# Single mutations in a minibinder against molybdopterin-guanine dinucleotide biosynthesis protein A

The surface covered by the binder consisted mainly of β-strands, bordered by loops and the start of a helix. It belonged to molybdopterin-guanine dinucleotide biosynthesis protein A from Pseudomonadota, possibly represented here by a single domain. The binder, a 63-residue miniprotein, faced it with its first two helices.

Target sequence: MSSRTDHWKRVLQVGAVVRRSPGVTQWARYVWTPVAVIPGAPEAFWKELIHEGDEVDYHAGTVTMELFRADVEGYLVSLNMAVPSVWIVMDKDQTGHSPSGWVISSITASAHEALDAQDSGESIVEPVPIPESLAAWIKEFVDMHYIEEPFKKRRRDSVHVDGIEDAKGDPRIRQESDVFRAPANIKKPRIQ

Starting binder sequence: MSEEERALLDGALDYLRMLYRHRGMSPEQLAKFIERNKDWYKDFFGSDELYEELIEAVRRMQD

The predicted pose of the binder on its target:
Amino acid sequence: MSSRTDHWKRVLQVGAVVRRSPGVTQWARYVWTPVAVIPGAPEAFWKELIHEGDEVDYHAGTVTMELFRADVEGYLVSLNMAVPSVWIVMDKDQTGHSPSGWVISSITASAHEALDAQDSGESIVEPVPIPESLAAWIKEFVDMHYIEEPFKKRRRDSVHVDGIEDAKGDPRIRQESDVFRAPANIKKPRIQ
Amino acid sequence: MSEEERALLDGALDYLRMLYRHRGMSPEQLAKFIERNKDWYKDFFGSDELYEELIEAVRRMQD
């Protein structure tokens, strides 16, 4: 599964798998836990995939997963976790049609986005292991857009960023510097 | 096989391997469930060929 485009964003349809388990109390009949993703899955809405005993795994939904160049450092972190993970976000179903009361709203490779979703309210946000094919797809995007390591930043980045004065008519340049991290060509000029 | 079909097959296999490894479902249990629901899984893949590849791969998981 490789990208067919070089621009600053990459997308893929990804299915979310959610497990229904018996609840631990009599007034909580079920617990709904995201457990996996299936890249390339067709559209679905809470279709049963497998059941074993009292647990059922559902293909709860399929969403477009997006990768952005600006977030590749975050993706690298997620890929380097002890269990490389993506996050499934479920929001409450406002229509009443979901058998769980939840709907899949997003799947993200960014822990930052996952924390934002968790902090925003009553979403269920859970990490799940990244399938090997999806990890490869994310890694390809990271390798395409990740620039060299922060060794330079540790040295004197603050001094250059500090260029108090250089603040003159170049502003659009904001920082496109993020874009210019490719070391080979960069060497940048200032400019101003 | 298209890239979309390959991604679907590989992702489904990764999911089933996790069920085998972490939930204790034997390859035989998985295969029987999938075969009993064969028409549904053929629709999930959109292809009889991908379904057959899936079920053969499940049967080759060690039991």

Each step made one mutation in the best design so far and was compared with that design. All structures and outcomes were computed rather than measured, so every effect on binding is a prediction.

## 1. p.Glu52Asp

With p.Glu52Asp, the design ranked about the same, and the starting sequence was retained. Binder residue 52 lay in helix 3 and made no lasting contact with the target as either glutamate or aspartate. Although the binder's modelled position changed, shortening an acidic side chain away from the interface appeared to matter little.

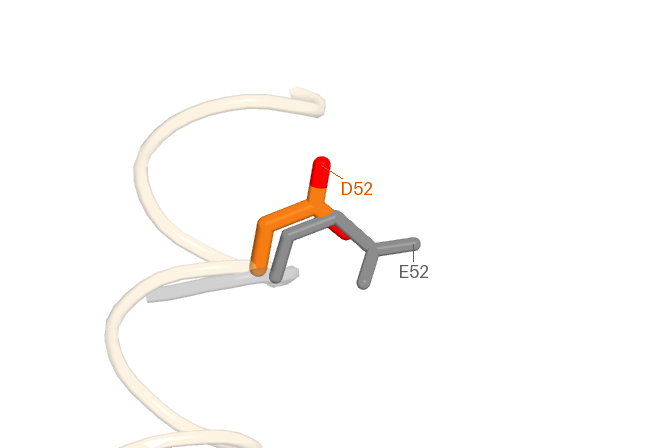
Close-up of p.Glu52Asp, with the old side chain gray and the new one orange; target residues, blue in other close-ups, are too distant to appear. In every panel, a dashed line is a polar contact in that particular model; the description keeps to bonds found in a majority of the models.

## 2. p.Tyr15Leu

The p.Tyr15Leu variant ranked far worse and was discarded. From helix 1, binder Tyr15 had rested against target Val17, Ala36, Ile38, Leu49 and Asp57, and had hydrogen-bonded to Asp57. With leucine, the binder could not be placed reliably. Leucine is hydrophobic but shorter and lacks a flat ring, so it probably fitted this largely nonpolar patch poorly.

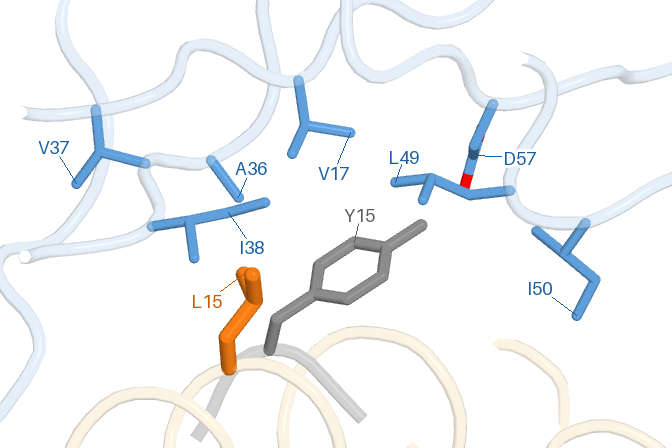
Position 15 in p.Tyr15Leu, with target Val17, Ala36, Ile38, Leu49 and Asp57.

## 3. p.Asp10Lys

The charge reversal p.Asp10Lys ranked worse and was not kept. Binder Asp10, in helix 1, had only grazed target Ser133, yet the lysine variant had no dependable bound arrangement. So light a contact did not explain the decline.

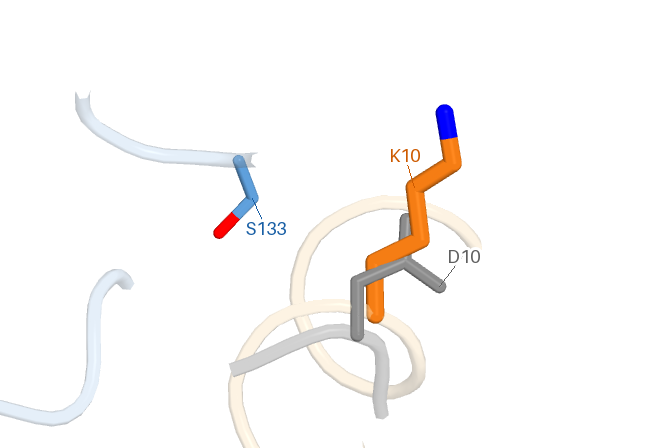
The p.Asp10Lys mutation beside target Ser133.

## 4. p.Arg23Leu

Introducing p.Arg23Leu made the design rank far worse, so arginine stayed. Binder Arg23, in helix 1, had formed salt bridges with target Glu55 and Asp57, despite lying against the positively charged target Arg19. The leucine variant's placement was uncertain. An uncharged side chain cannot pair with those carboxylates, which suggested that their attraction had outweighed any repulsion from Arg19.

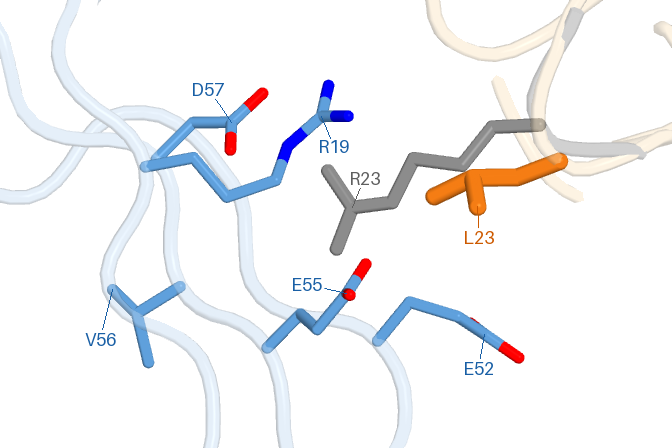
The p.Arg23Leu variant overlaid on the earlier design's pose, with target Arg19, Glu52, Glu55 and Asp57.

## 5. p.Glu3Lys

The design carrying p.Glu3Lys ranked far worse and was dropped. Binder Glu3, near the start of helix 1, had hydrogen-bonded to target Ser2, and no trustworthy complex emerged with lysine. Losing a hydrogen-bond acceptor and adding positive charge near target Arg4 may have contributed, although this peripheral contact did not readily account for so large an effect.

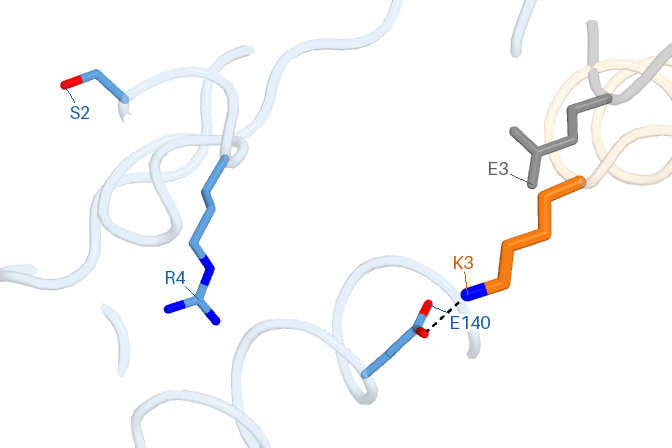
The p.Glu3Lys mutation with target Ser2, Arg4 and Glu140.

## 6. p.Arg23Phe

The p.Arg23Phe mutation ranked far worse, leaving the starting design in place. The phenylalanine variant could not be positioned with confidence, and its ring offered no substitute for the salt bridges from binder Arg23 to target Glu55 and Asp57. Together with the leucine result, this suggested that hydrophobic bulk, whether aliphatic or aromatic, could not replace positive charge here.

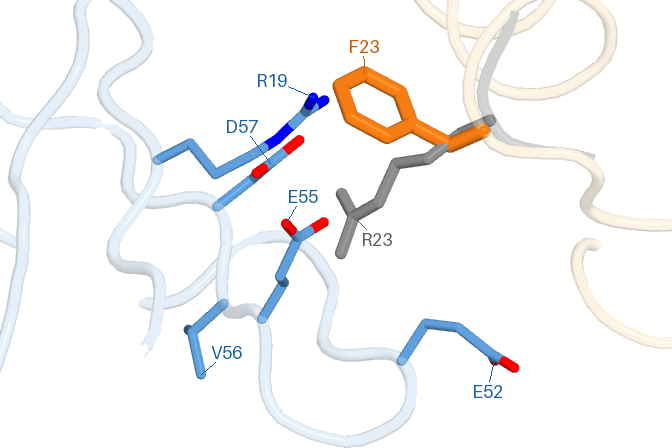
The p.Arg23Phe variant superimposed on the earlier design's pose, with target Arg19, Glu52, Glu55 and Asp57.

## 7. p.Phe44Leu

After p.Phe44Leu, the design ranked worse, and the mutation was set aside. Binder Phe44, in helix 2, had lain against target Ile38 and Pro42, whereas the leucine variant's binding mode was unresolved. Aromatic rings stack well against proline, and the smaller leucine probably covered this strand and loop less fully.

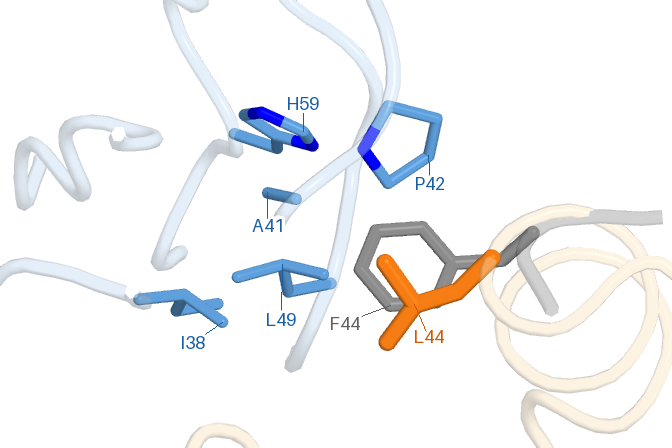
The p.Phe44Leu mutation with target Ile38, Ala41, Pro42, Leu49 and His59.

## 8. p.Leu8Asn

The p.Leu8Asn variant ranked far better and became the best design so far. Binder Leu8, in helix 1, had pressed against Gly40 and Ala41 in a target loop, while asparagine only brushed Gly40.

The binder also settled differently. Its Asp14 gained a hydrogen bond to target Ser133, and its Arg23 gained contact with target Ile50 and a salt bridge to target Glu52. Binder Tyr15 lost its contact and hydrogen bond with target Asp57, and binder Met25 left target Ile50. A polar side chain may have suited the loop's exposed backbone and allowed better seating elsewhere, since asparagine itself made little contact.

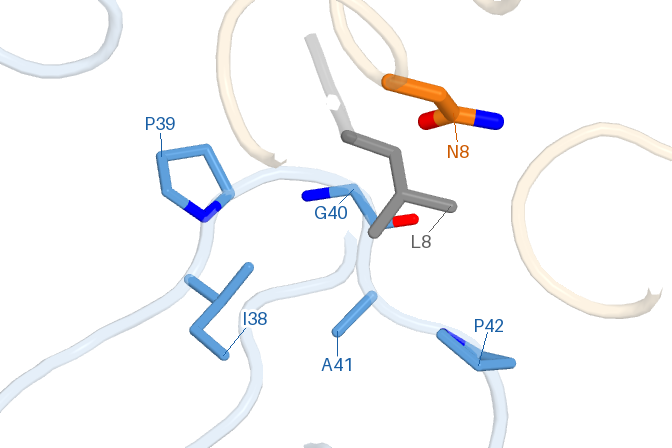
The p.Leu8Asn mutation beside the target segment from Ile38 to Pro42.

## 9. p.Asp14Tyr

Made in the design that now carried Asn8, p.Asp14Tyr ranked far worse and was discarded. Binder Asp14, in helix 1, had sat against target Pro131, Glu132 and Ser133, hydrogen-bonding to the backbone of the latter two and to the Ser133 side chain. Tyrosine left the complex poorly defined. A short carboxylate suits the free backbone NH groups at the start of a helix, and this probably mattered more than repulsion from Glu132.

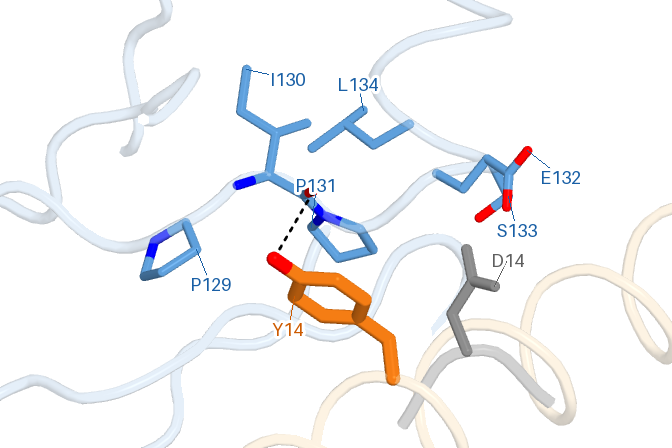
The p.Asp14Tyr mutation with target residues Pro129 to Leu134.

## 10. p.Gly11Asn

With p.Gly11Asn, the design ranked far worse, and glycine was retained. Binder Gly11, in helix 1, had made only glancing contact with target Ile38, Pro39 and Ser133. Asparagine leaned on Pro39 and hydrogen-bonded to Ser133, and binder Met25 regained target Ile50. However, binder Asp14 lost its contact with target Pro131 and its bond to the Glu132 backbone, while binder Arg23 left Ile50. The added side chain seemed to act as a wedge, making contacts at the expense of existing ones.

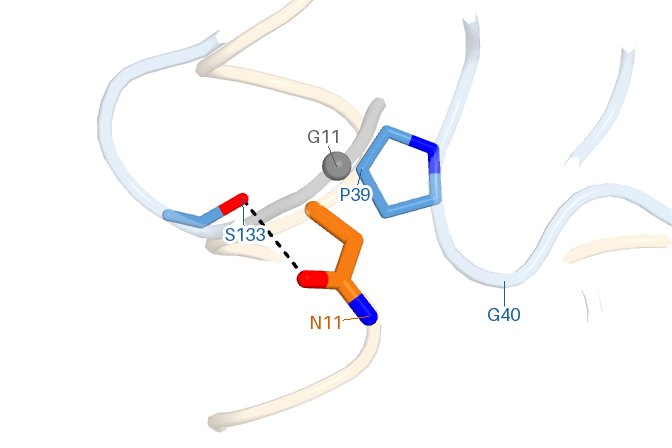
The p.Gly11Asn mutation with target Pro39, Gly40 and Ser133.

## 11. p.Asp43Lys

The p.Asp43Lys mutation ranked far worse and was not carried forward. Binder Asp43, in helix 2, had touched target Pro42, and with lysine no convincing placement was found. That contact did not explain the size of the effect. Added positive charge may have been unfavorable near target Lys47, but this remained conjecture.

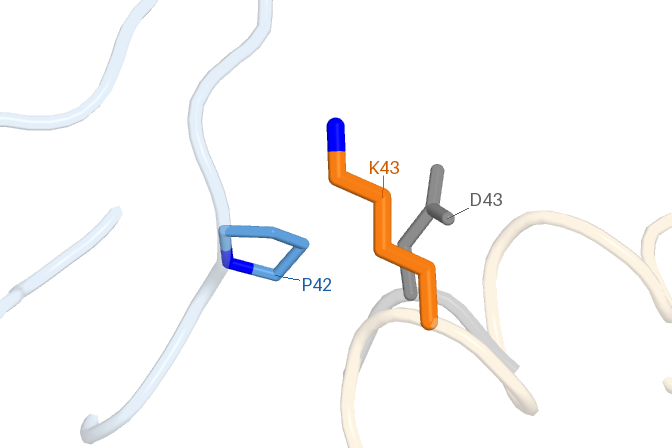
The p.Asp43Lys mutation next to target Pro42.

## 12. p.Trp40Tyr

The aromatic exchange p.Trp40Tyr ranked far worse and was dropped. From helix 2, binder Trp40 had covered target Ile38, Pro42, Lys47, Leu49 and His59, and had hydrogen-bonded to His59. Tyrosine preserved these interactions except the one with Ile38. Elsewhere, binder Arg23 lost target Ile50 and its salt bridge to target Glu52, while binder Met25 regained Ile50. The broader indole ring was probably needed to span the site and keep the binder seated.

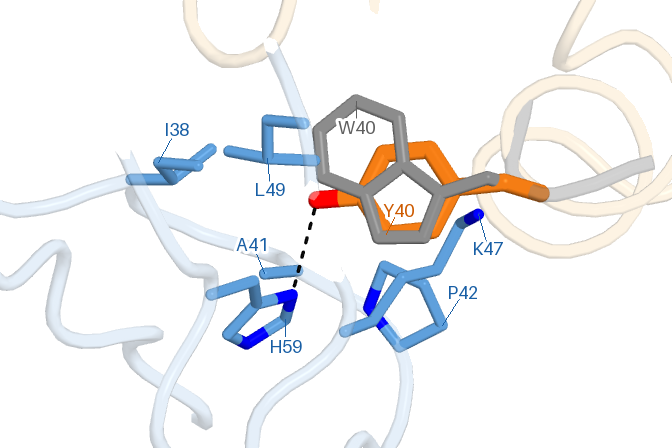
The p.Trp40Tyr mutation with target Ile38, Pro42, Lys47, Leu49 and His59.

## 13. p.Tyr15Arg

The design with p.Tyr15Arg ranked far worse, so tyrosine stayed. By this stage, binder Tyr15 contacted only nonpolar target residues: Val17, Ala36, Ile38 and Leu49. The arginine variant could not be located reliably on the target. Although target Asp57 was nearby, a flexible, charged side chain was probably a poor match for this hydrophobic patch.

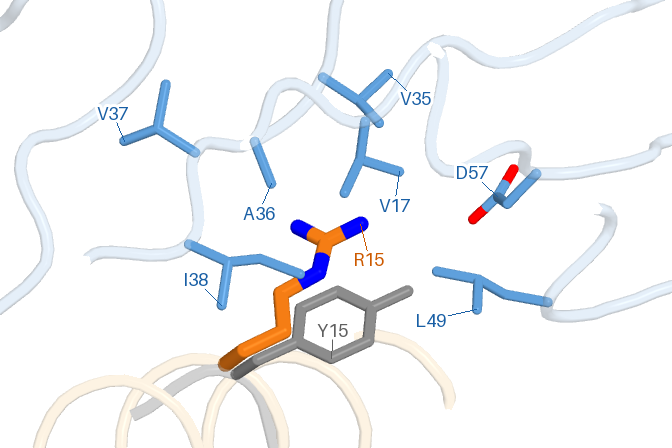
The p.Tyr15Arg variant overlaid on the earlier design's pose, with target Val17, Ala36, Ile38, Leu49 and Asp57.

## 14. p.Tyr15Trp

Enlarging the ring with p.Tyr15Trp gave a design that ranked far worse and was discarded. Its bound arrangement was uncertain, whereas binder Tyr15 had nestled among target Val17, Ala36, Ile38 and Leu49. Taken together, the leucine, arginine and tryptophan results suggested that this site selected for tyrosine's size and shape, with neither hydrophobicity nor aromaticity sufficient alone.

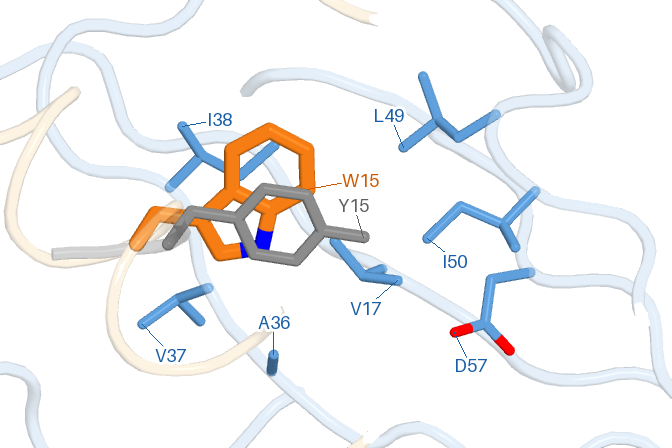
The p.Tyr15Trp mutation with target Val17, Ala36, Ile38, Leu49 and Asp57.

## 15. p.Trp40Asp

The p.Trp40Asp variant ranked far worse and was not kept. Aspartate only skimmed target Lys47, giving up tryptophan's broad contact from Ile38 to His59 and its hydrogen bond. The binder moved, and its Asp14 lost its hydrogen bonds to target Ser133 while drawing away from Glu132. Binder Tyr15 recovered its bond to target Asp57, which did not compensate. As with tyrosine, a smaller side chain here seemed to unsettle distant contacts.

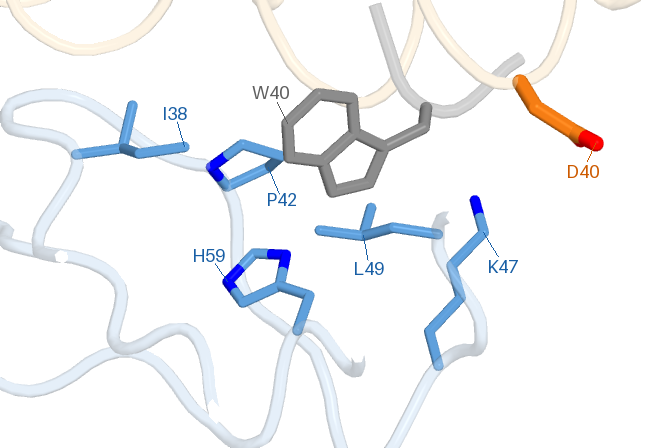
The p.Trp40Asp mutation with target Ile38, Pro42, Lys47, Leu49 and His59.

## 16. p.Met18Phe

With p.Met18Phe, the design ranked better and became the best design so far. Binder Met18, in helix 1, had scarcely reached target Ala36, whereas phenylalanine lay against both Val35 and Ala36. Binder Arg17 also gained a salt bridge to target Glu132, while binder Asn37 lost a hydrogen bond to target Lys47. The rigid ring probably improved the ranking by covering a nonpolar stretch of strand that methionine had left mostly unused.

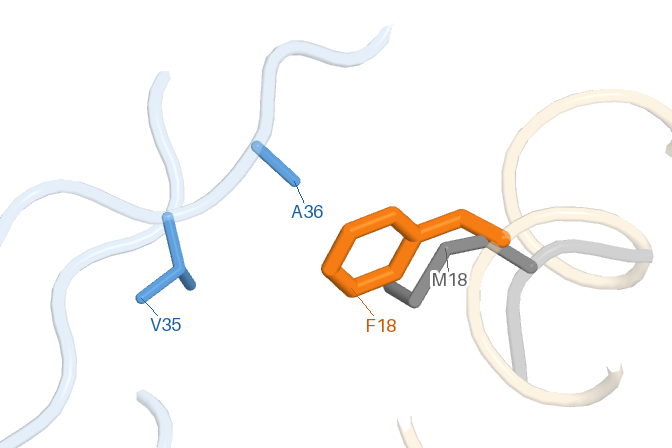
The p.Met18Phe mutation with target Val35 and Ala36.

## The final design and the target's preferences

The best design overall combined p.Leu8Asn and p.Met18Phe. It ranked far better than the start, and its interface was predicted with confidence.

Final binder sequence: MSEEERANLDGALDYLRFLYRHRGMSPEQLAKFIERNKDWYKDFFGSDELYEELIEAVRRMQD

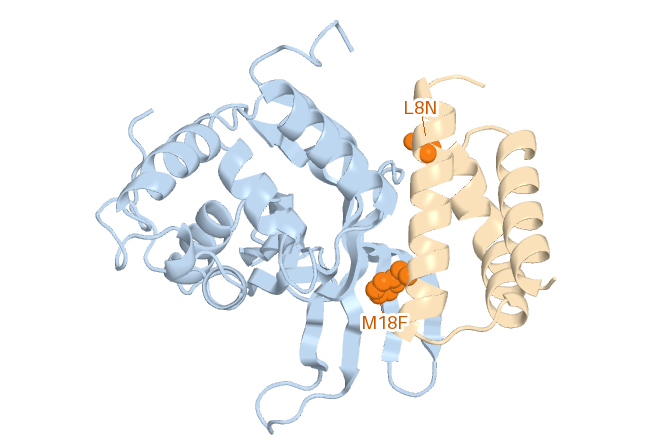
The final complex, with the target pale blue, the binder pale orange and the side chains that differ from the start as orange spheres.

The predictions favored an aromatic core matched to the target's nonpolar surface. It comprised binder Tyr15 against target Val17, Ile38 and Leu49; binder Phe18 against Val35 and Ala36; binder Trp40 across Ile38, Pro42, Lys47 and Leu49, with a hydrogen bond to His59; and binder Phe44 over Ile38 and the Gly40 to Pro42 loop. Binder Leu19 and Phe33 covered target Ile50, although neither was varied.

Around this core, the models favored a short hydrogen-bond acceptor, binder Asp14, at target Ser133, and a long positive side chain, binder Arg23, facing target Glu52, Glu55 and Asp57. Binder Arg17 and Arg21, both untested, paired with target Glu132. Beside the target loop, the binder fared best with polar asparagine at position 8 and glycine at 11.

On these predictions, a binder should avoid smaller side chains at positions 40 and 44, departures from tyrosine's shape at 15, added bulk at 11 or 14, and hydrophobic residues at 23. Lysine in place of the acidic residues at 3, 10 and 43 was also disfavored, for reasons that their contacts left largely unexplained.